# Mutating a minibinder against the copper chaperone PCu(A)C

The target, PCu(A)C from Alphaproteobacteria: MKSVLRVLPLSLAMFSLTACEPAKAPPAAMLPVAQIDGIDISEPRLRLPPGGRDVTAAYLTLTNNQDVPRKLVGAESPDAARIELHAHLTGADGVKQMRQVNEVVIPAKGTAVLAPGGLHLMVFGIKPDVKPGDQIKITLTFDNARRVSFPTPVVENPSQSVEGDKAHGGHQH

The starting binder, 66 residues long: EEDDDDEDLTDQDIKFFVESLKTNDSLLEEFKKLGLEKYLNKDPKAIKKNKEARKFARYFRDTFLN

Structure prediction before any mutation:
Amino acid sequence: MKSVLRVLPLSLAMFSLTACEPAKAPPAAMLPVAQIDGIDISEPRLRLPPGGRDVTAAYLTLTNNQDVPRKLVGAESPDAARIELHAHLTGADGVKQMRQVNEVVIPAKGTAVLAPGGLHLMVFGIKPDVKPGDQIKITLTFDNARRVSFPTPVVENPSQSVEGDKAHGGHQH
Amino acid sequence: EEDDDDEDLTDQDIKFFVESLKTNDSLLEEFKKLGLEKYLNKDPKAIKKNKEARKFARYFRDTFLN
Repeated sequence: MKSVLRVLPLSLAMFSLTACEPAKAPPAAMLPVAQIDGIDISEPRLRLPPGGRDVTAAYLTLTNNQDVPRKLVGAESPDAARIELHAHLTGADGVKQMRQVNEVVIPAKGTAVLAPGGLHLMVFGIKPDVKPGDQIKITLTFDNARRVSFPTPVVENPSQSVEGDKAHGGHQH
Repeated sequence: EEDDDDEDLTDQDIKFFVESLKTNDSLLEEFKKLGLEKYLNKDPKAIKKNKEARKFARYFRDTFLN
């Protein structure tokens, strides 16, 4: 008697809320590009790889509006072969080095900033035809197995921020 | 040949790159994939002496540090 077991597989499971996470109201003061479980994702950008290489970096800011810390534990994109979490650390001898890390902690009621010279997404095998202004899709995975996807613009100068100043690229301090 | 720019690699830039190759397997694999494995002695002098290895070291700095 197997008539009853057919109910399980069809049920949809996969249609839950996945690709159809459209329902969100934009905040008034700042518009993150995505939200999941009280984490706001803002200012995602992928550095245009210099010289047509296929390894580059992506950056973003994670703001945790919850009372408990969260950990970013993975990232991926259909437009890249692999994405890893990396950080710049200083070794015991005072020498800086870039290392892969297993997680990025977003403190309770705090922010984790991925930016040049610090934490970043190291993006391997980015498709070869990316151009400034294109968008790629990045999906983040958190320590509670939840995932969020968002468009990420390709930019030439990821350190150049809003009202910051333009001296950032053309002049140094 | 074009100038790469005025900002050449400093000794500190090269040291950072070499130390990162020692501790970052993914970066090391990318260095190898680009045909640069023959410069893998990890000595800063070897990096300075080879134009293509310097180009990758500059690319590393410009992509991840700046």

The site lies mostly on the target's strands. It includes hydrophobic Val55, Val95, Met98, Met122 and Phe124, histidines 86, 88 and 120, and charged Arg47, Arg53, Asp54 and Glu84. The binder meets it with helices 1, 2 and 5 and the loop residues Asn24 and Asn66.

Every structure here, like every gain or loss, is a computational estimate rather than a measurement. Each mutant is built from and compared with the working design, the best so far. Mutations always refer to the binder.

## T63I

Problem: How does isoleucine fare in place of Thr63 in helix 5?

Solution: The mutant ranks far worse. Like threonine, Ile63 hydrogen-bonds through its backbone to target Arg47 and Tyr59 and rests against Arg47 and Thr56. It even adds target Pro50, so the contacts do not explain the drop.

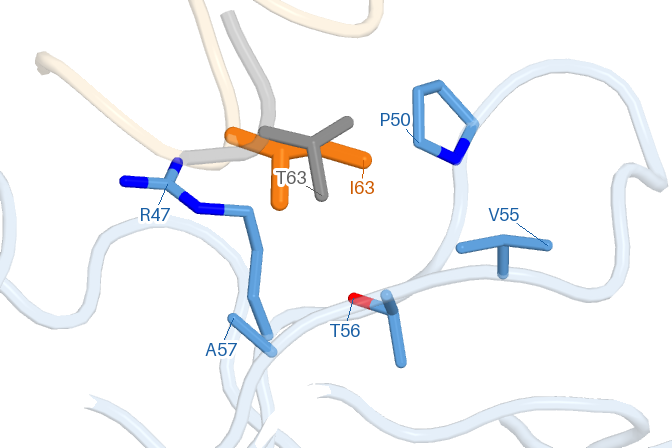
T63I beside target Arg47, Pro50 and Thr56, with the old side chain gray, the new one orange and target residues blue. Here and below, any dashes link polar atoms that lie close in one sampled model; the discussion ignores those that don't recur across predictions.

## L65H

Problem: What happens when Leu65, at the end of helix 5, becomes histidine?

Solution: The result is far inferior by the score. Leu65 packs against target His88, whereas His65 only grazes His88 and Gly117. Binder Leu27 also loses target Met98. The more polar ring seems a poor substitute for leucine's packing.

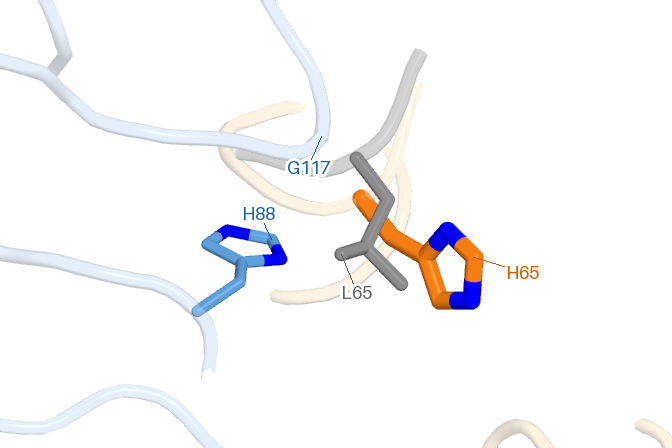
L65H with target His88 and Gly117.

## L27R

Problem: Can arginine replace Leu27 in helix 2?

Solution: This mutant ranks far worse. Leu27 lies against target Met98, and with arginine the complex has no reliable predicted arrangement. A long, charged side chain probably suits this hydrophobic spot badly.

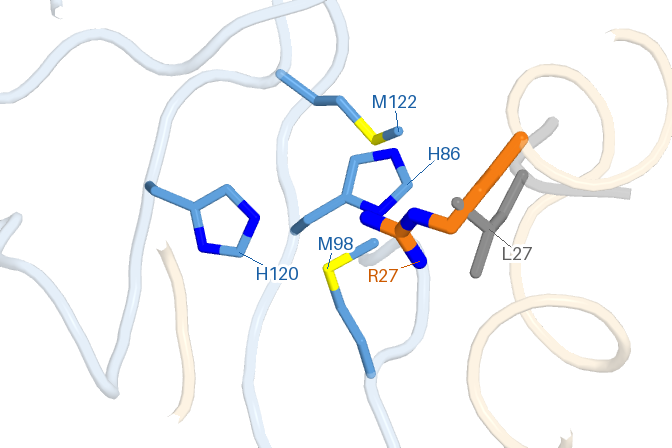
L27R laid onto the earlier design's pose, near target His86, Met98, His120 and Met122.

## E30Q/Y59Q

Problem: What do glutamines at position 30 in helix 2 and position 59 in helix 5 do?

Solution: The pair is far inferior by the score. Glu30 packs on target Val55 and Phe124, close to the like charge of Asp54. Binder Tyr59 lies against target Pro50 and Arg53 and hydrogen-bonds to the Val55 backbone. The mutant cannot be placed confidently, and this test cannot divide the blame.

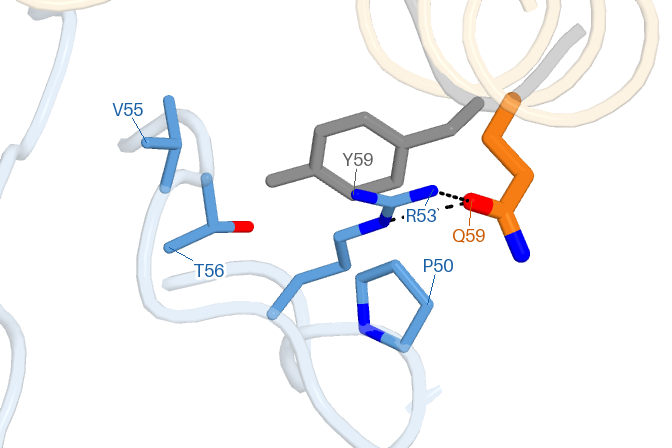
Y59Q with target Pro50, Arg53, Val55 and Thr56.

## F64M

Problem: How does methionine compare with Phe64 in helix 5?

Solution: It ranks far worse. Phe64 nestles among target Thr56, Ala57, Met98, His120 and Met122, while its backbone bonds to that of Gly117. Methionine yields no trustworthy pose, suggesting that a flexible hydrophobic chain cannot stand in for the broad, rigid ring.

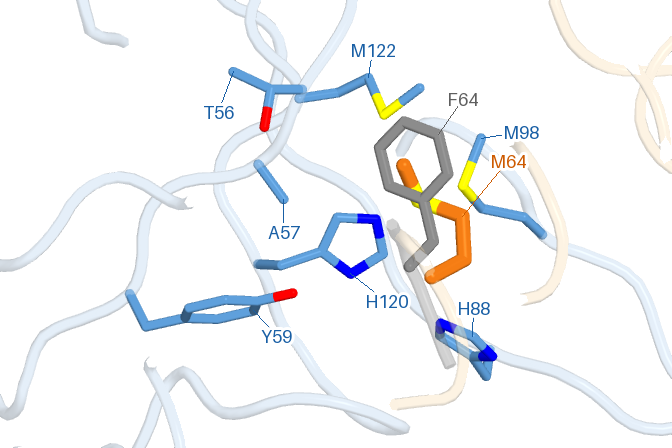
F64M among target Thr56, Ala57, Met98, His120 and Met122.

## E30A/L65K

Problem: What follows from pairing alanine at 30 with lysine at 65?

Solution: By the score, the mutant is far inferior. Ala30 gives up the packing on target Val55 and Phe124, and Lys65 only brushes His88 and Lys96. Binder Lys33 gains a salt bridge to target Asp54, but binder Ser20 loses its bond to the Met98 backbone. Lost packing at either mutated position could contribute.

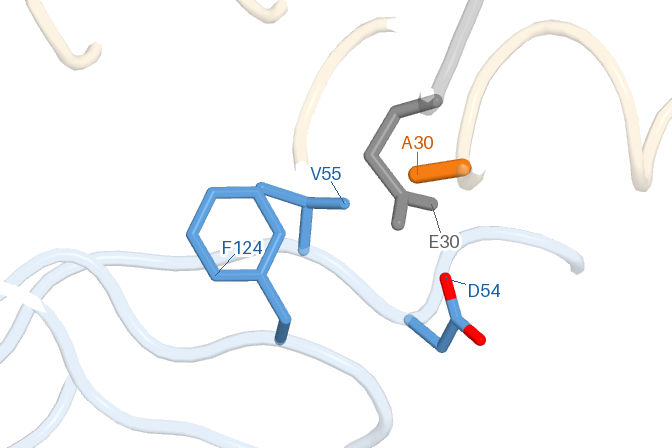
E30A with target Asp54, Val55 and Phe124.

## Y59Q

Problem: What does glutamine at binder position 59 do alone?

Solution: On its own it ranks far worse. No dependable pose emerges, so this mutation suffices for a large drop without E30Q. The tyrosine ring probably offers target Pro50 and Arg53 a flat surface that glutamine lacks.

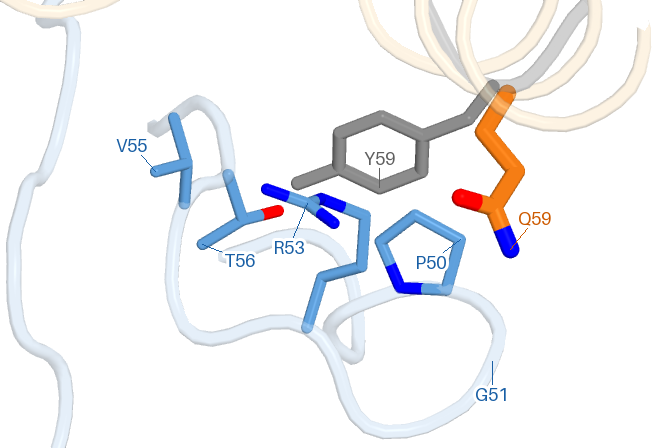
Y59Q near target Pro50, Gly51, Arg53 and Val55.

## F56L/T63N

Problem: How does helix 5 respond to leucine at 56 and asparagine at 63?

Solution: The combination is far inferior by the score. Binder Phe56 has only a glancing contact with target Arg53, while Thr63 sits against Arg47 and Thr56. The mutant's placement is uncertain, and neither mutation can be singled out.

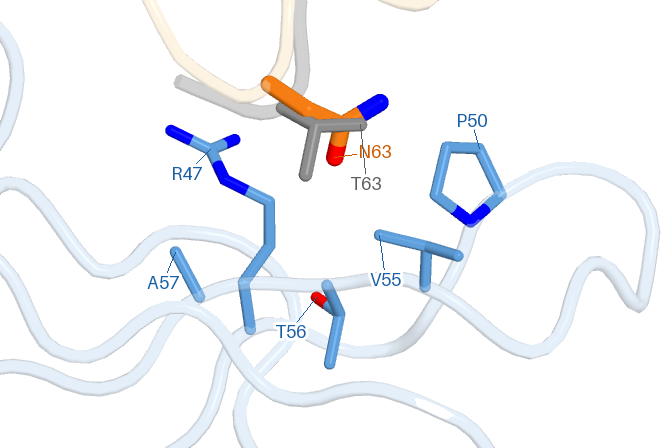
T63N with target Arg47, Pro50 and Thr56.

## E30A

Problem: What is the effect of shortening Glu30 to alanine alone?

Solution: The mutant ranks far worse. The like charge near target Asp54 is gone, but Ala30 hardly reaches Val55 and misses Phe124, and binder Leu27 loses target Met98. Glutamate's packing apparently matters more than any repulsion it brings.

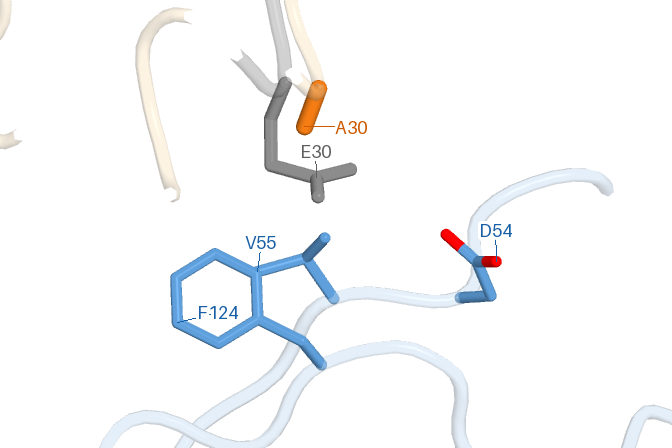
E30A beside target Asp54, Val55 and Phe124.

## T63V

Problem: How does valine, nearly threonine's shape, fare at 63?

Solution: Valine is far inferior by the score. It keeps threonine's contacts and adds target Pro50, while binder Leu27 loses Met98. Both valine and isoleucine remove the hydroxyl, which may therefore matter, although no hydrogen bond from it to the target is modelled.

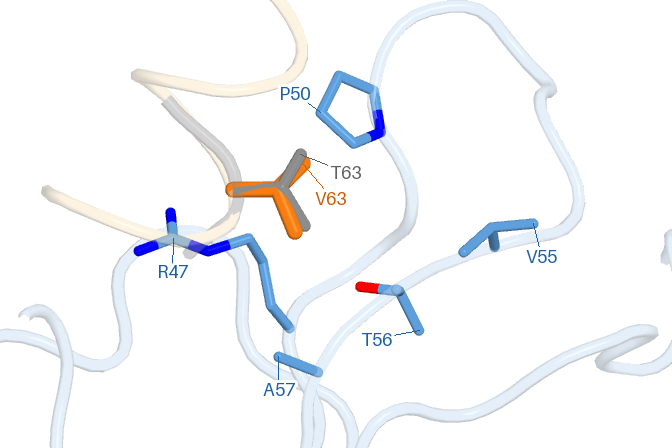
T63V with target Arg47, Pro50 and Thr56.

## S26L/F64I

Problem: What comes of leucine at 26 in helix 2 together with isoleucine at 64?

Solution: Together they rank far worse. Ser26 hydrogen-bonds to target Glu84 and touches Phe124. Leucine cannot make that bond, and isoleucine lacks Phe64's ring. No confident complex is predicted, as with F64M, but either mutation could be responsible.

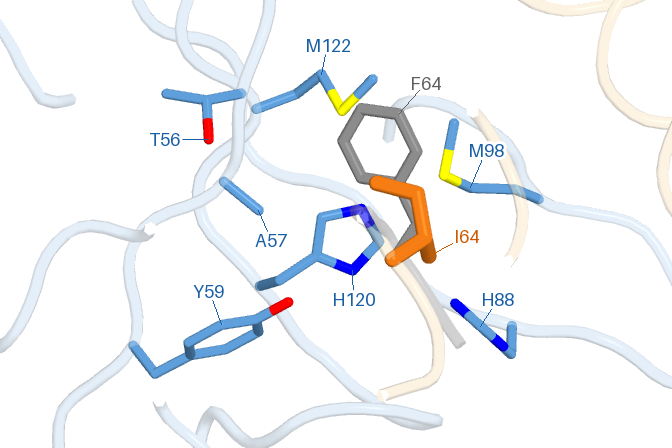
F64I among target Thr56, Ala57, Met98, His120 and Met122.

## E19Y

Problem: What does tyrosine do in place of Glu19 in helix 1?

Solution: It leaves the design far inferior by the score. Tyr19 keeps glutamate's contact with target Val95 and adds a hydrogen bond to Asp93. However, binder Thr23 loses target Arg99 and Leu27 loses Met98. The local gain may come at the expense of the fit elsewhere.

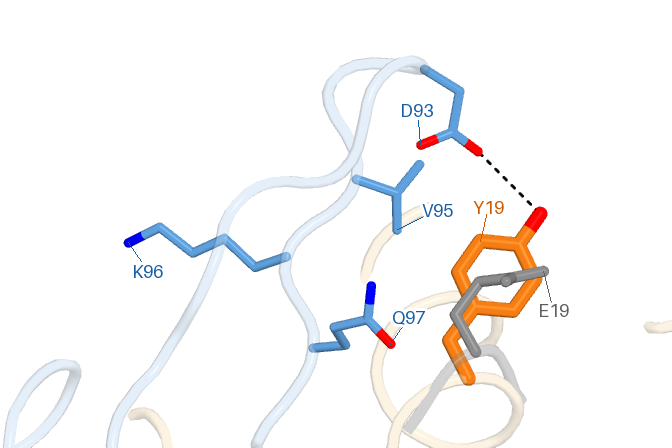
E19Y with target Asp93, Val95, Lys96 and Gln97.

## N24L/Y59N

Problem: How does leucine at loop position 24 combine with asparagine at 59?

Solution: This pair ranks worse. Asn24 hydrogen-bonds to target His86 and the Met98 backbone, whereas Leu24 merely packs on His86, Met98 and Arg99. Asn59 stays against target Arg53 but bonds to the backbone of Pro50 instead of Val55. Binder Glu30 also loses its packing. Either mutation may account for the decline.

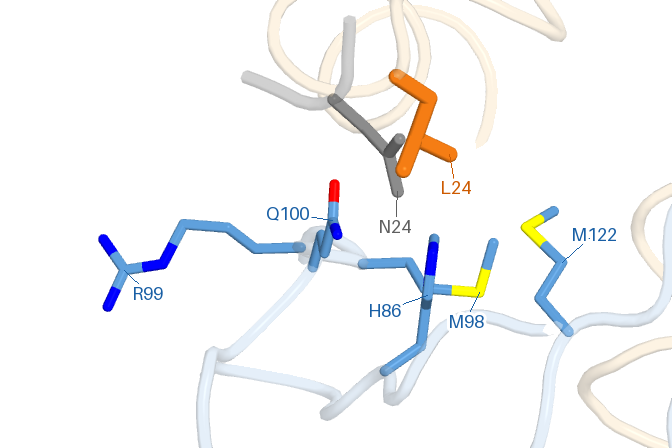
N24L near target His86, Met98 and Arg99.

## N24F/L34Q

Problem: What about phenylalanine at 24 with glutamine at 34 in helix 2?

Solution: The mutant ranks far worse. Phe24 lies against target His86, Met98, Met122 and Phe124 but forfeits asparagine's hydrogen bonds. Position 34 only skims target Arg53 before and after. Position 24 may need polarity more than bulk, though L34Q could also disturb the binder's fold.

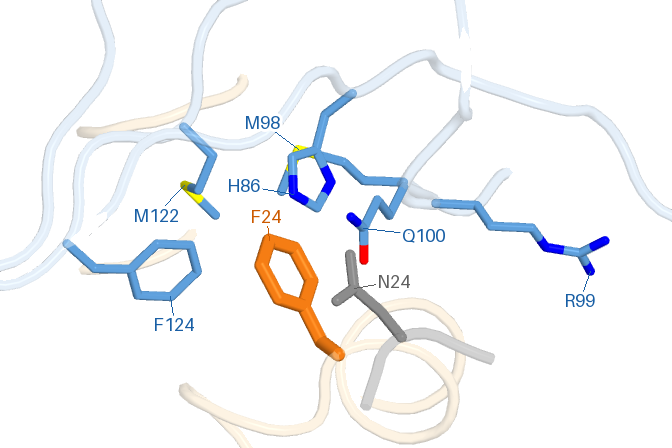
N24F with target His86, Met98, Met122 and Phe124.

## Y59Q/T63I

Problem: What happens when these two helix 5 mutations are combined?

Solution: The double mutant is far inferior by the score, like each single one. Gln59 touches target Pro50 and Arg53, trading the bond to the Val55 backbone for one to Arg53. Ile63 adds packing on target Pro50 and Ala57, but binder Glu19, Leu27 and Glu30 each lose contact with a hydrophobic partner.

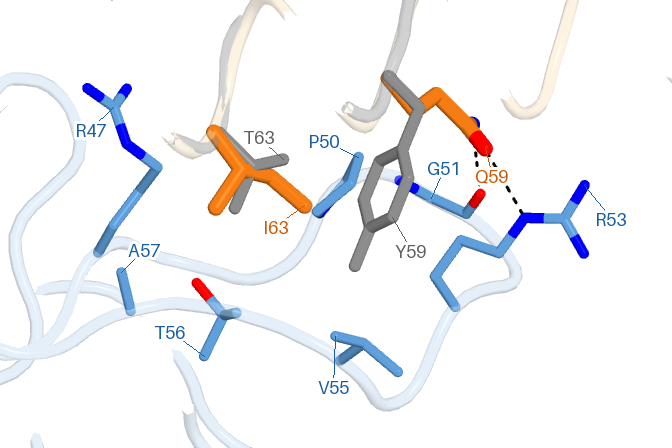
T63I and Y59Q with target Arg47, Pro50, Arg53, Val55 and Ala57.

## T23Q/Y59Q

Problem: How do glutamines at 23 in helix 1 and at 59 fare together?

Solution: They rank far worse. Thr23 hydrogen-bonds to target Gln97 and touches Arg99, while Gln23 only leans on Gln97. Gln59 again bonds to target Arg53 in place of Val55. Since Y59Q alone causes a large drop, the effect of T23Q remains unclear.

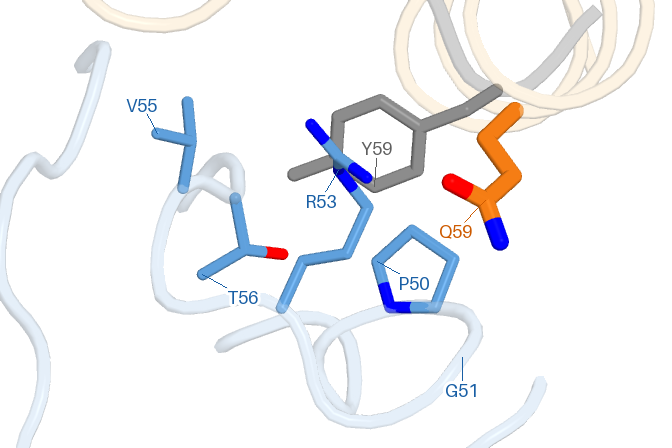
Y59Q beside target Pro50, Arg53 and Val55.

## E30Y/Y59F

Problem: What results from tyrosine at 30 and phenylalanine at 59?

Solution: The design is inferior by the score. Tyr30 replaces the like-charge pairing with a hydrogen bond to target Asp54, keeping Val55 but losing Phe124. Phe59 packs on target Pro50, Arg53 and Val55 but has no hydroxyl for the Val55 backbone. Either loss may outweigh the new bond.

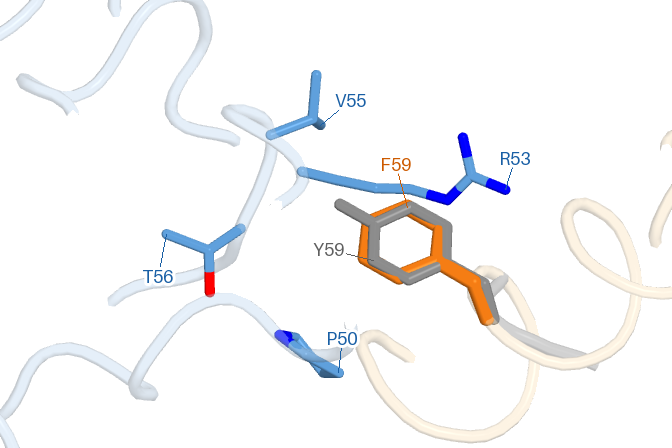
Y59F with target Pro50, Arg53, Val55 and Thr56.

## N24D

Problem: What happens when Asn24 in the loop becomes aspartate?

Solution: The mutant ranks better and becomes the working design. Asp24 keeps the hydrogen bond to target His86 and the packing on Met98. It bonds to the backbone of Gln100 in place of Met98's and takes over binder Thr23's contact with Arg99. A carboxylate of asparagine's size plausibly suits the backbone NH groups here and the nearby positive charge.

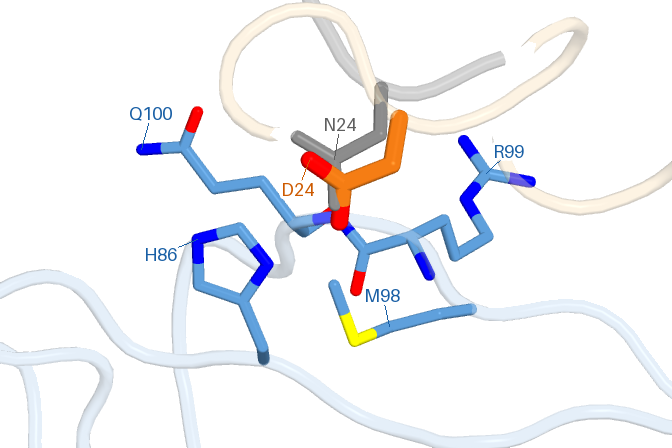
N24D with target His86, Met98, Arg99 and Gln100.

## F16E/E19M

Problem: With Asp24 in place, what do glutamate at 16 and methionine at 19 do in helix 1?

Solution: The pair is superior by the score and is carried forward. Phe16 packs on target His88, Lys96 and Gln97, whereas Glu16 lies against Val95 and Lys96 and hydrogen-bonds to the Lys96 backbone. Met19 has only faint contact with target Val95 and Gln97. Binder Phe60 and the Phe64 backbone now reach target His88, perhaps using room the Phe16 ring vacates. Neither mutation can be credited alone.

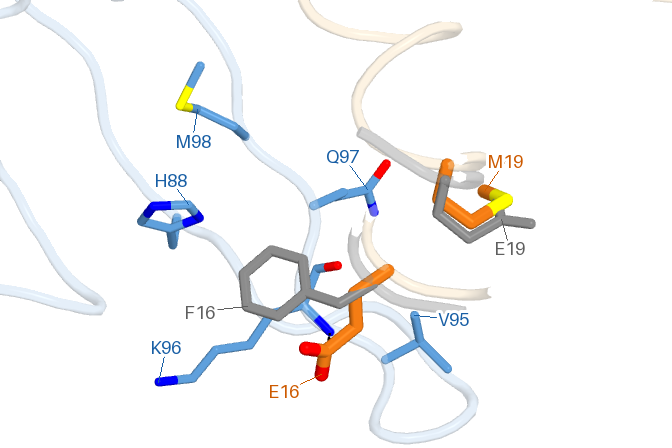
F16E and E19M with target His88, Val95, Lys96 and Gln97.

## The resulting design

The best design overall carries F16E/E19M/N24D: EEDDDDEDLTDQDIKEFVMSLKTDDSLLEEFKKLGLEKYLNKDPKAIKKNKEARKFARYFRDTFLN

It ranks far better than the start, and its interface is predicted with confidence.

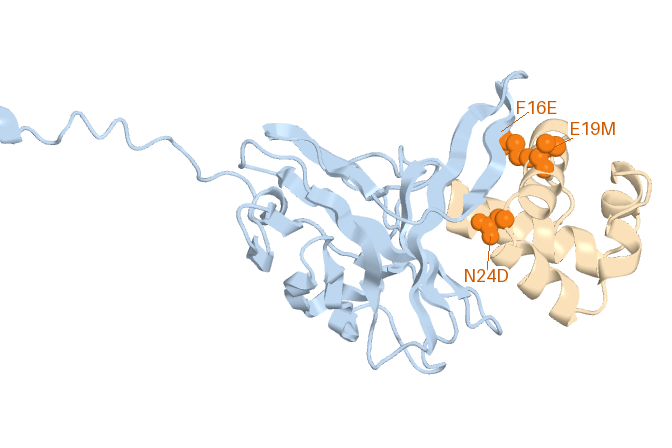
The whole final complex, with the target pale blue, the binder pale orange and side chains that differ from the start as orange spheres.

## What this target wants from a binder

The predictions favor hydrophobic packing around target Met98 and His88. Binder Phe64 supplies an aromatic ring among Thr56, Ala57, Met98, His120 and Met122, supported by Leu27 on Met98, Leu65 on His88 and Phe60 on both. Binder Tyr59 offers a ring to target Pro50 and Arg53 and a hydroxyl to the Val55 backbone. Threonine is preferred at 63, where the backbone bonds to target Arg47 and Tyr59.

Around that core, the predictions favor small polar residues: aspartate at 24 for target His86 and the Arg99 and Gln100 backbone, with Ser20 retained for the Met98 backbone and Ser26 for Glu84. Glu30 is worth keeping for its reach to target Val55 and Phe124, despite nearby Asp54. Glu16 and Met19 are favored as a pair beside target Val95 and Lys96.

The predictions argue against arginine at 27, histidine at 65, methionine at 64, glutamine at 59, alanine at 30, tyrosine at 19, and valine or isoleucine at 63. Hydrophobic residues at 24 also rank worse, though they appear only in double mutants. An added contact alone is weak evidence of tighter predicted binding, since many lower-ranking mutants gain one while losing the packing of binder Leu27 on target Met98.